Designing a nanobody against an ArnR1-like winged helix-turn-helix protein

The target is an ArnR1-like winged helix-turn-helix domain-containing protein from Alphaproteobacteria, and the sequence used here may be one domain of it. The site spans strands, loops and neighbouring helices, mixing nonpolar side chains with charged ones and exposed backbone.

Target sequence: MEDRFSIADRYILTMRIIQPARVQDVLRAYAEMWDVKEDDRLKDVIYSLHEKMREDGLLVDVRKGTYLLTAKGMEIAARFIKEREIDNRRLFLMKRQRRLYQ

Starting nanobody sequence: QVQLVESGGGLVQAGGSLRLSCAASGRTISTFLMAWFRQAPGKEREFVAAVVSNGYLNYADSVKGRFTISRDNAKNTVFLQMNSLKPEDTAVYYCAAADERRLGPGGRLEDYWGQGTQVTVSS

Predicted complex (target, then binder):
């Protein structure tokens, strides 16, 4: 099975599921969602993508470094995930993160 | 330059409903991301709901299923229908806006805020 998601696509899907979110929240959720190690290499990639997404008009700062996808960002996300699926994926991440904290 | 004026707040018993309005003037809001925030005494202002310019919606988990955000571009107004209200919904509710066409490295929702409207939910 081919993985059709670029790193940028994965960022947008992660934000769509967990927004509103800070970039550090995206880093953690991305690592869980896509099963990659949360380390300095991933941090550098995620923070660079975050700045590019801001420059491209895909994110809006809604409160002191907490972001939502703009209409442009939401349209891109909608190509990959149906609205009815969002809550199931968010619940999955919350359950995984809850175990990690416990 | 956009001016935002909230209205519709008040005192309501738990389980009740209120409908907040945010009237915008100065510019049309059709290209704006519109959002509601709330701030309870002694707490930081928190996100409640947003509608982006093309109609997609976002809600805080604490209000999903109880609150509905909507926009009426013809009236240049955004609404928040609040149902099944709880005492923990007590707060000043603020409307905020960001022009999605003018976002860049400095683009922020906090550029345009209303004065707020008080919602008090008694137990």

Numbering runs sequentially along each chain and follows no antibody scheme. In the starting model, the binder's CDR2 loop lies against target Gln19, Leu68, Thr70 and the helix from Ala71 to Ala78. CDR3 reaches target Arg54, Glu55, Thr70, Ala71 and the strand around Val60, while the framework adds packing and salt bridges. Every structure and effect on binding described here is computed, presumably a fair guess but never a measurement.

Each variant is made from the best design so far, called the reference, and compared with it. Edited residues always belong to the binder, and edits are carried forward only when a variant comes out ahead.

With Leu57Glu, Leu103Phe, Pro105Ala and Arg108Ile, predicted affinity falls far below that of the start. Leu103, Pro105 and Arg108 originally rest on target Val60, Glu55 and Asp61 respectively, and Leu57 grazes target Met74. The variant cannot be placed reliably, so disruption of the CDR3 surface is only a plausible cause.

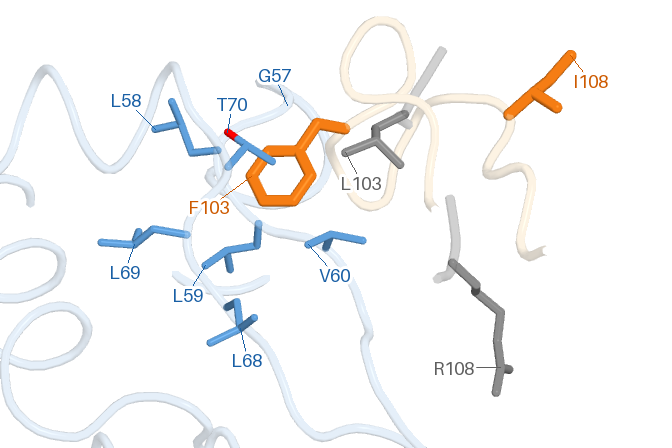
Leu103Phe and Arg108Ile are overlaid on the reference pose near target Val60 and Leu68, with old side chains gray, new ones orange and target residues blue. In every panel, a dashed line is a polar contact in that particular model; the text counts only contacts that most of the models share.

Ser53Asp with Glu100Leu comes out far behind in the prediction. Glu100 lies against target Thr70 and Ala71 and hydrogen-bonds to the latter's backbone, whereas Ser53 makes little contact. Leucine's side chain cannot form such a bond, which may help explain why no dependable pose emerges.

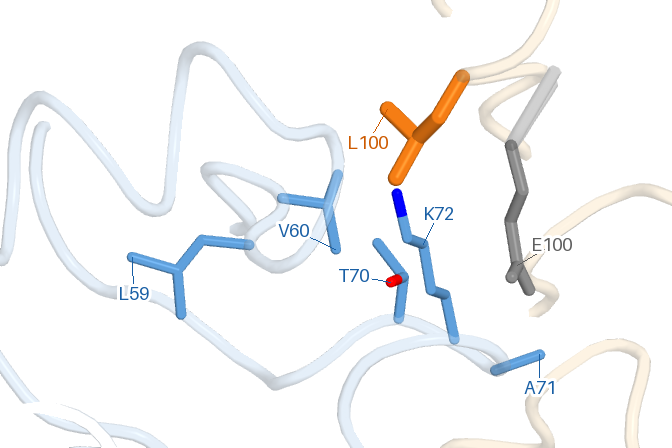
Glu100Leu is overlaid on the reference pose beside target Thr70, Ala71 and Lys72.

For Asn54Ser with Glu110Pro, predicted affinity is much lower, and the binder's position is uncertain. Asn54 also hydrogen-bonds to the backbone of target Ala71, and serine may be too short to do so. Glu110 only skims the target, but proline could distort CDR3.

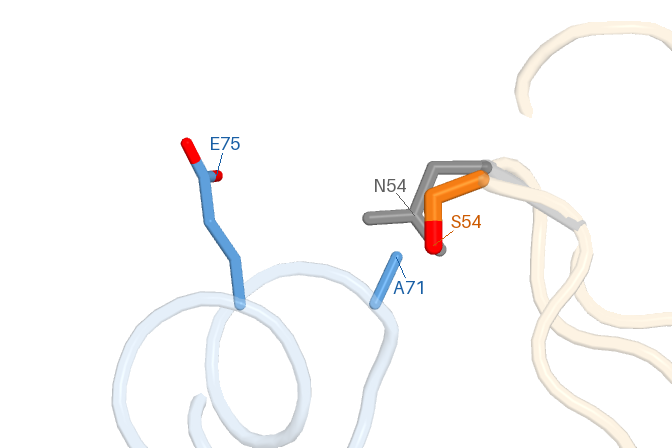
Asn54Ser is shown with target Ala71 and Glu75.

Combining Leu33Tyr and Asn58Lys makes predicted affinity fall steeply, leaving no trustworthy pose. Leu33 sits lightly by target Val60 and Leu68, where tyrosine may not fit. Asn58 touches target Gln19 and Leu68, and a lysine there might be repelled by nearby target Arg16.

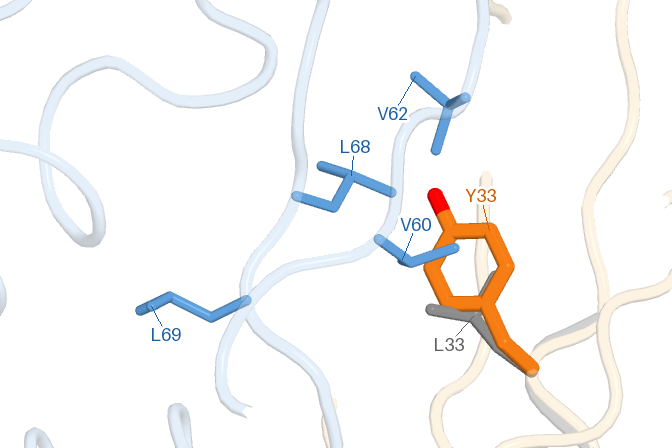
Leu33Tyr is superimposed on the reference pose among target Val60, Val62 and Leu68.

The variant with Tyr56Phe, Leu57Val, Asn58Gln and Asp111Arg comes out ahead in the prediction and becomes the reference. Phe56 covers target Met74, Glu75 and Ala78 just as tyrosine does, suggesting that the hydroxyl is dispensable. Gln58, longer than asparagine by one methylene, gives up packing on target Leu68 but hydrogen-bonds to target Arg16 and Gln19, including the latter's backbone. Val57 stays peripheral and Arg111 has no consistent partner. The new hydrogen bonds are the likeliest explanation, although no edit is tested alone.

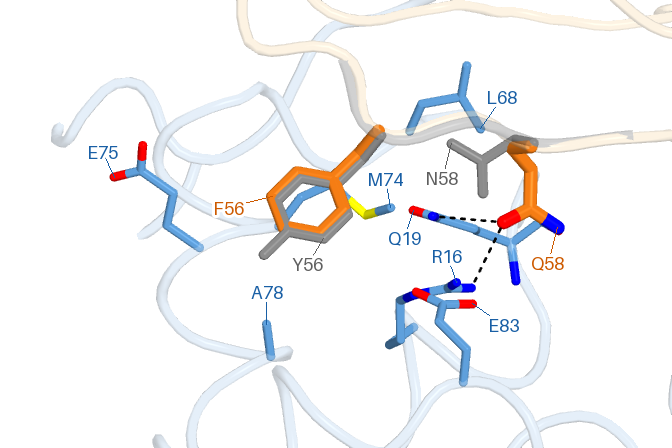
Tyr56Phe and Asn58Gln are shown with target Arg16, Gln19, Met74, Glu75 and Ala78.

Leu33Gly, Val57Arg, Glu100Tyr and Leu109Glu together give a much lower predicted affinity, with no settled placement. In the reference both leucines contact target Val60. Removing one side chain and charging the other probably leaves this nonpolar spot poorly covered, while the bond from Glu100 to target Ala71 is also put at risk.

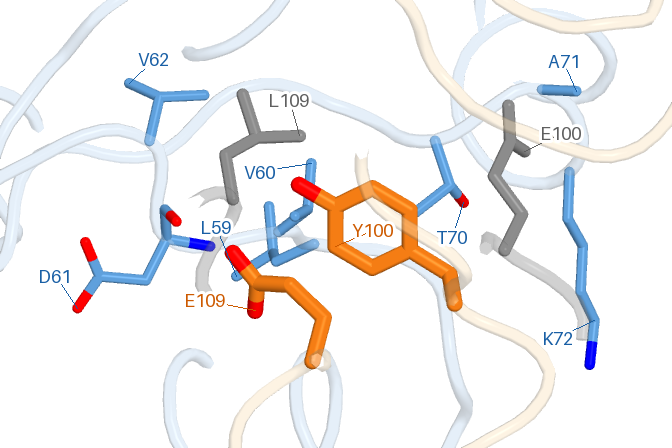
Glu100Tyr and Leu109Glu are laid over the reference pose near target Val60, Asp61 and Ala71.

With Gln58Thr and Glu100Tyr, predicted affinity drops sharply and the pose is unresolved. Threonine may fall short of target Arg16 and Gln19, which glutamine reaches, and tyrosine is unlikely to reproduce glutamate's fit against the backbone of target Ala71.

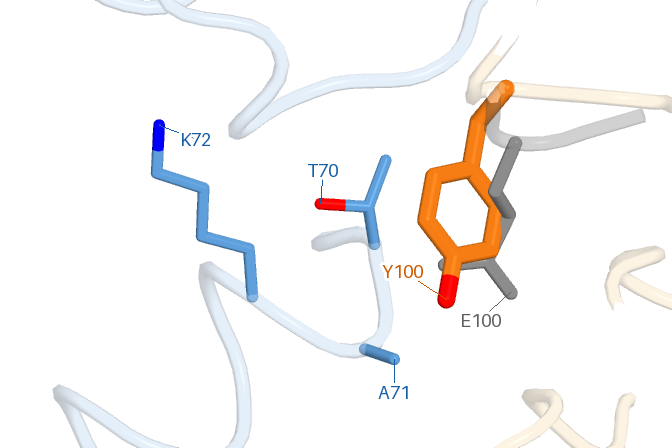
Glu100Tyr is laid over the reference pose beside target Thr70, Ala71 and Lys72.

With Ala98Tyr and Gly106Asn, predicted affinity rises, and both edits are kept. Ala98 scarcely reaches target Val60, whereas Tyr98 lies against target Val60 and Val62 and hydrogen-bonds to the latter's backbone. Tyrosine suits such a strand, offering a ring to the nonpolar side chains and a hydroxyl to the main chain. Position 106 merely loses a faint contact with target Arg54, so the tyrosine is the more plausible contributor, though the pair is not separated.

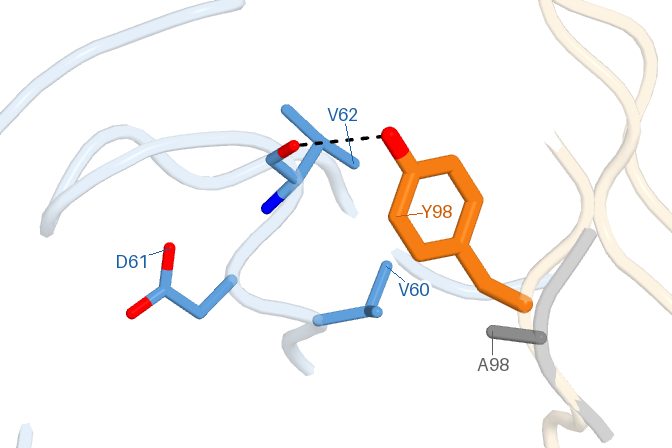
Ala98Tyr is shown with target Val60, Asp61 and Val62.

Asn54Arg, Phe56Val, Pro105Tyr and Leu109Lys put the design far behind in the prediction, without a credible pose. Arginine probably cannot mimic Asn54 at target Ala71, and valine offers the target helix less surface than Phe56. The other edits may disturb packing on target Glu55, Val60 and Asp61.

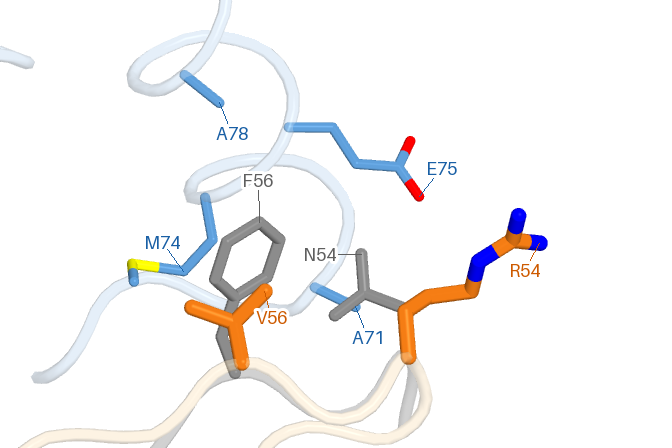
Asn54Arg and Phe56Val appear with target Ala71, Met74, Glu75 and Ala78.

After Ala50Ile, Ser53Leu, Leu103Thr and Pro105His, predicted affinity is far lower. The small Ala50 and Ser53 brush target Leu68 and Ala71, so larger replacements could crowd the interface. Leu103 rests on target Gly57 and Val60, and Pro105 on target Glu55, but the new model is too uncertain to show what becomes of these contacts.

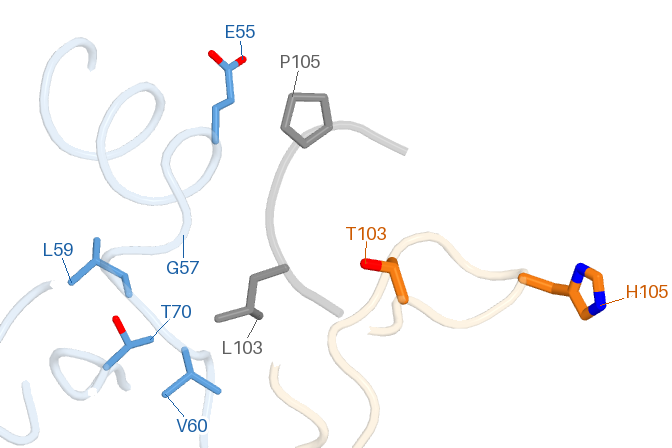
Leu103Thr and Pro105His are overlaid on the reference pose near target Glu55, Gly57 and Val60.

Phe56Leu, Gly104Ala, Leu109Phe and Arg111Ile bring a large fall in predicted affinity. Leu56 keeps target Met74 but loses Glu75 and Ala78 on the same helix. Arg111, which in the current reference forms a salt bridge with target Asp61 and bonds to its backbone, gives way to an isoleucine that hardly meets it. Phe109 retains target Val60 and trades target Asp61 for Thr70, while CDR3 also loses its packing on target Gly57 and Glu55. The cost thus seems to be spread over both loops.

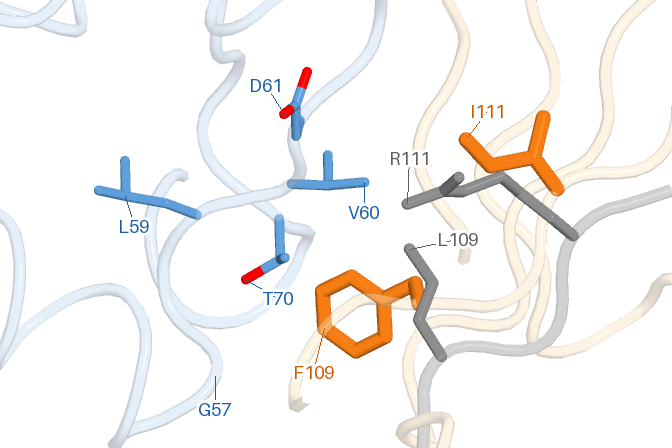
Leu109Phe and Arg111Ile are shown with target Val60, Asp61 and Thr70.

The pair Asn54Tyr and Leu103His finishes far behind in the prediction and cannot be positioned with confidence. A bulky ring replaces the compact amide bonded to target Ala71, and a more polar side chain replaces the leucine on target Gly57 and Val60. Either could be responsible.

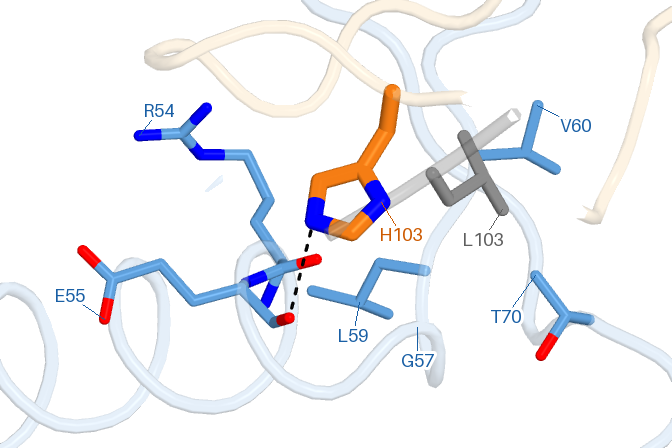
Leu103His appears with target Arg54, Glu55, Gly57 and Val60.

For Ser53Val, Val57Pro, Leu109Ile and Arg111Lys, predicted affinity falls a long way. Lysine keeps the charge but may not match arginine's bonding to target Asp61, isoleucine changes the shape presented to target Val60, and proline may strain CDR2. With no reliable pose, the contacts do not settle the cause.

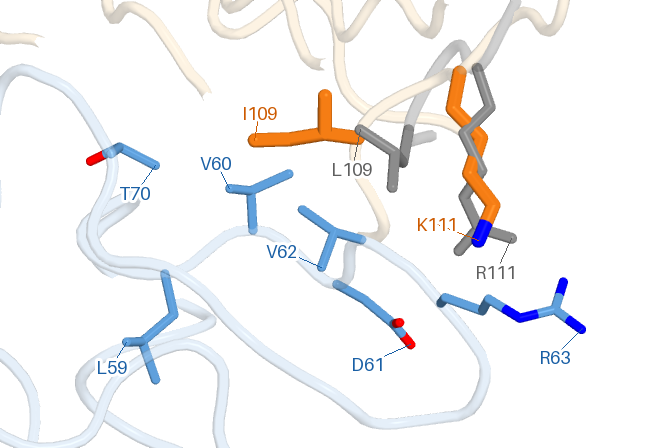
Arg111Lys and Leu109Ile are shown along the target strand from Leu59 to Arg63.

Leu109Trp with Arg111Met leaves predicted affinity much lower. Tryptophan loses leucine's packing on target Val60 and Asp61 and only grazes target Leu59, while uncharged methionine cannot keep the salt bridge. The binder shifts and loses packing on target Gly57 and Glu55, perhaps because the large indole is hard to accommodate.

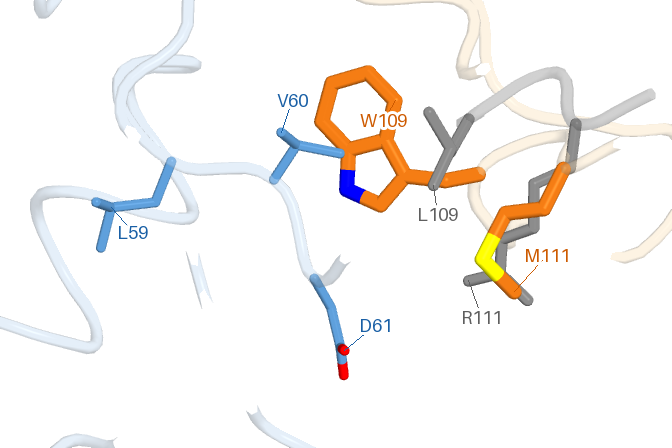
Leu109Trp and Arg111Met appear with target Leu59, Val60 and Asp61.

Leu103Pro with Leu109Gln gives a higher predicted affinity and becomes the new reference. The local contacts do not explain this. Pro103 leaves target Gly57 and Val60 for a slight touch on target Arg54, and Gln109 keeps only target Val60. The packing of Pro105 on target Glu55 and the salt bridge from Arg111 to target Asp61 both disappear. In the framework, however, binder Asp61 regains a starting salt bridge with target Arg90 and packs against it, and binder Lys64 settles against target Asp87. The altered loop may let the whole nanobody sit more favorably.

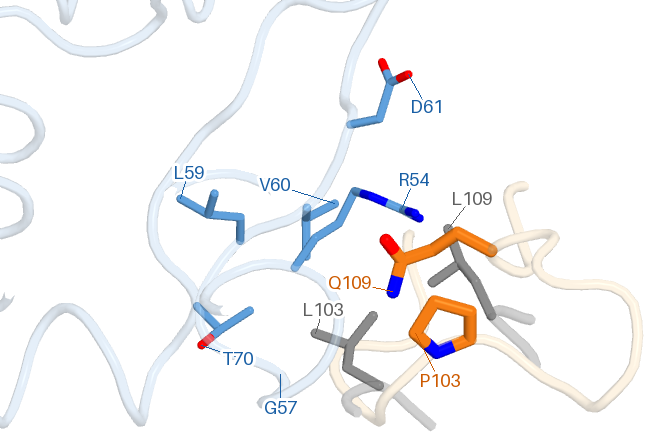
Leu109Gln and Leu103Pro are shown with target Arg54, Gly57, Val60 and Asp61.

With Phe56Ser and Glu100Tyr, the design trails far behind in the prediction. Of the ring's partners, Ser56 retains only target Met74. Tyr100 lies on target Val60 and Thr70 but loses the contact and backbone bond with target Ala71. A new hydrogen bond from binder Asn54 to target Glu75 apparently does not compensate.

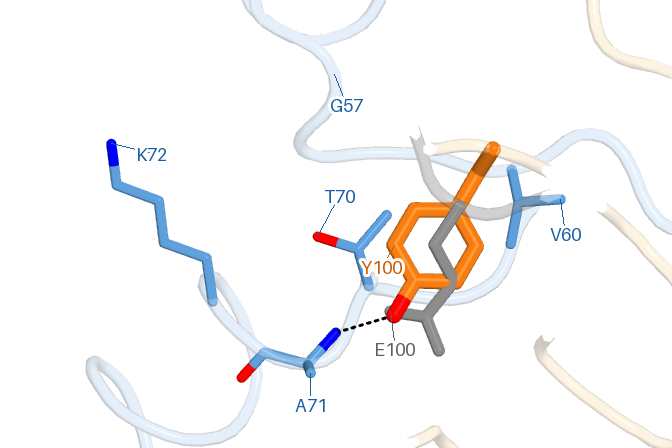
Glu100Tyr appears with target Val60, Thr70 and Ala71.

Leu33Ala, Asn54Asp, Pro103Ile and Arg111Asp lower predicted affinity greatly and leave the pose in doubt. Alanine would offer less to target Val60 and Leu68 than leucine does. The aspartates would bring negative charge near target Glu75 and Asp61, so repulsion may contribute as well.

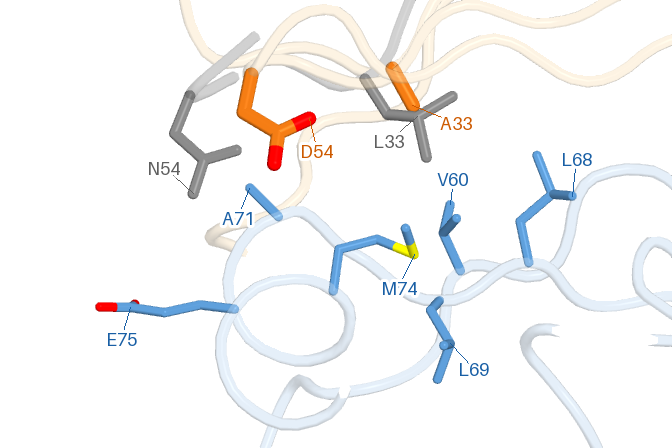
Asn54Asp and Leu33Ala are shown with target Val60, Leu68, Ala71 and Glu75.

When Val52Leu, Ser53Asp, Tyr98His and Glu100Phe are combined, predicted affinity falls heavily, and no convincing complex results. Val52 normally fits against target Thr70, Ala71 and Met74, while Tyr98 and Glu100 bond to the target backbone at Val62 and Ala71. The edits probably disturb the strand and helix contacts together.

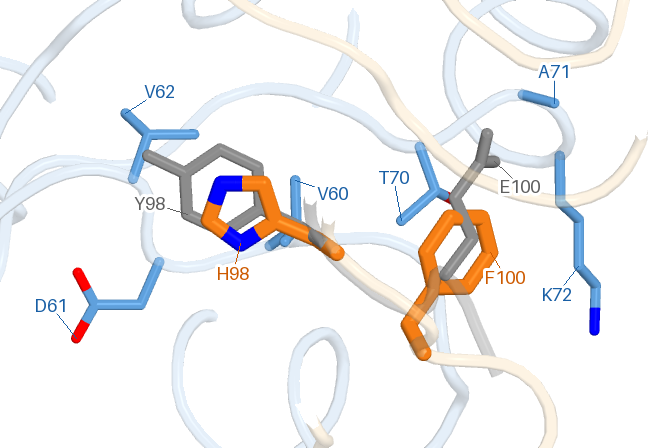
Glu100Phe and Tyr98His appear with target Val60, Val62, Thr70 and Ala71.

Glu100Gly with Gly107Asp comes out far behind in the prediction. Gly100 loses glutamate's hold on target Thr70 and Ala71, and Asp107 lacks even glycine's faint contact with target Arg54. The loss at position 100 is the more evident explanation, although removing one glycine and adding another could also reshape the loop.

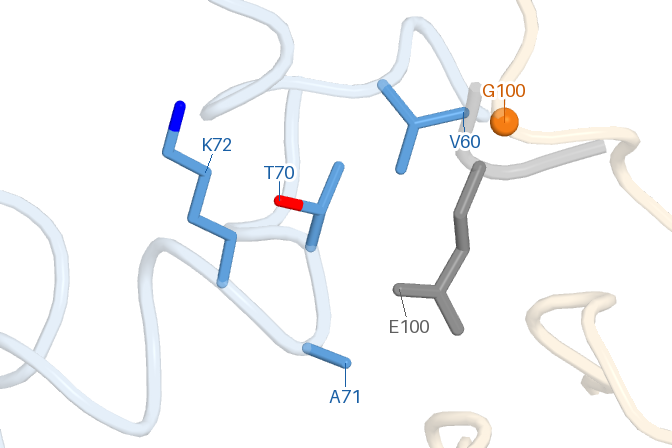
Glu100Gly is shown with target Val60, Thr70, Ala71 and Lys72.

The best design overall carries Tyr56Phe, Leu57Val, Asn58Gln, Ala98Tyr, Leu103Pro, Gly106Asn, Leu109Gln and Asp111Arg. Its predicted affinity is far higher than that of the start, and its interface is modelled with confidence.

Final nanobody sequence: QVQLVESGGGLVQAGGSLRLSCAASGRTISTFLMAWFRQAPGKEREFVAAVVSNGFVQYADSVKGRFTISRDNAKNTVFLQMNSLKPEDTAVYYCAAYDERRPGPNGRQERYWGQGTQVTVSS

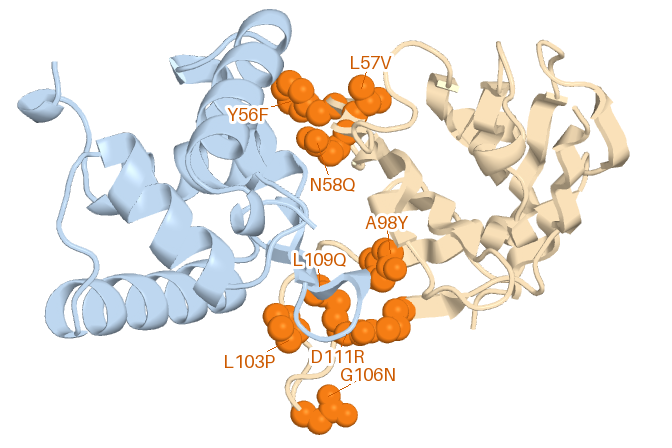
The whole final complex is shown with the target pale blue, the binder pale orange and the side chains that differ from the start as orange spheres.

The predictions favor a binder that covers the target's nonpolar patches and hydrogen-bonds to the backbone beside them. In CDR2 this means a compact Val52, an aromatic ring at 56 across target Met74, Glu75 and Ala78, and neutral amides, with Asn54 at target Ala71 and Gln58 at target Arg16 and Gln19. In CDR3 it means Tyr98 over target Val60 and Val62, Glu100 at the backbone of target Ala71, and Pro103 paired with Gln109. Binder Leu33, Phe37 and Phe47 supply further nonpolar cover, binder Arg45 bonds through its backbone to target Arg63, and binder Asp61 and Lys64 pair with target Arg90 and Asp87.

The predictions disfavor variants that replace Leu33, Asn54 or Glu100, remove the ring at 56, put an aromatic or charged side chain at 109, or exchange Arg111. Because every variant contains several edits, these preferences are inferences from combinations, best supported where a modelled pose shows the lost contact, as at binder positions 56 and 100.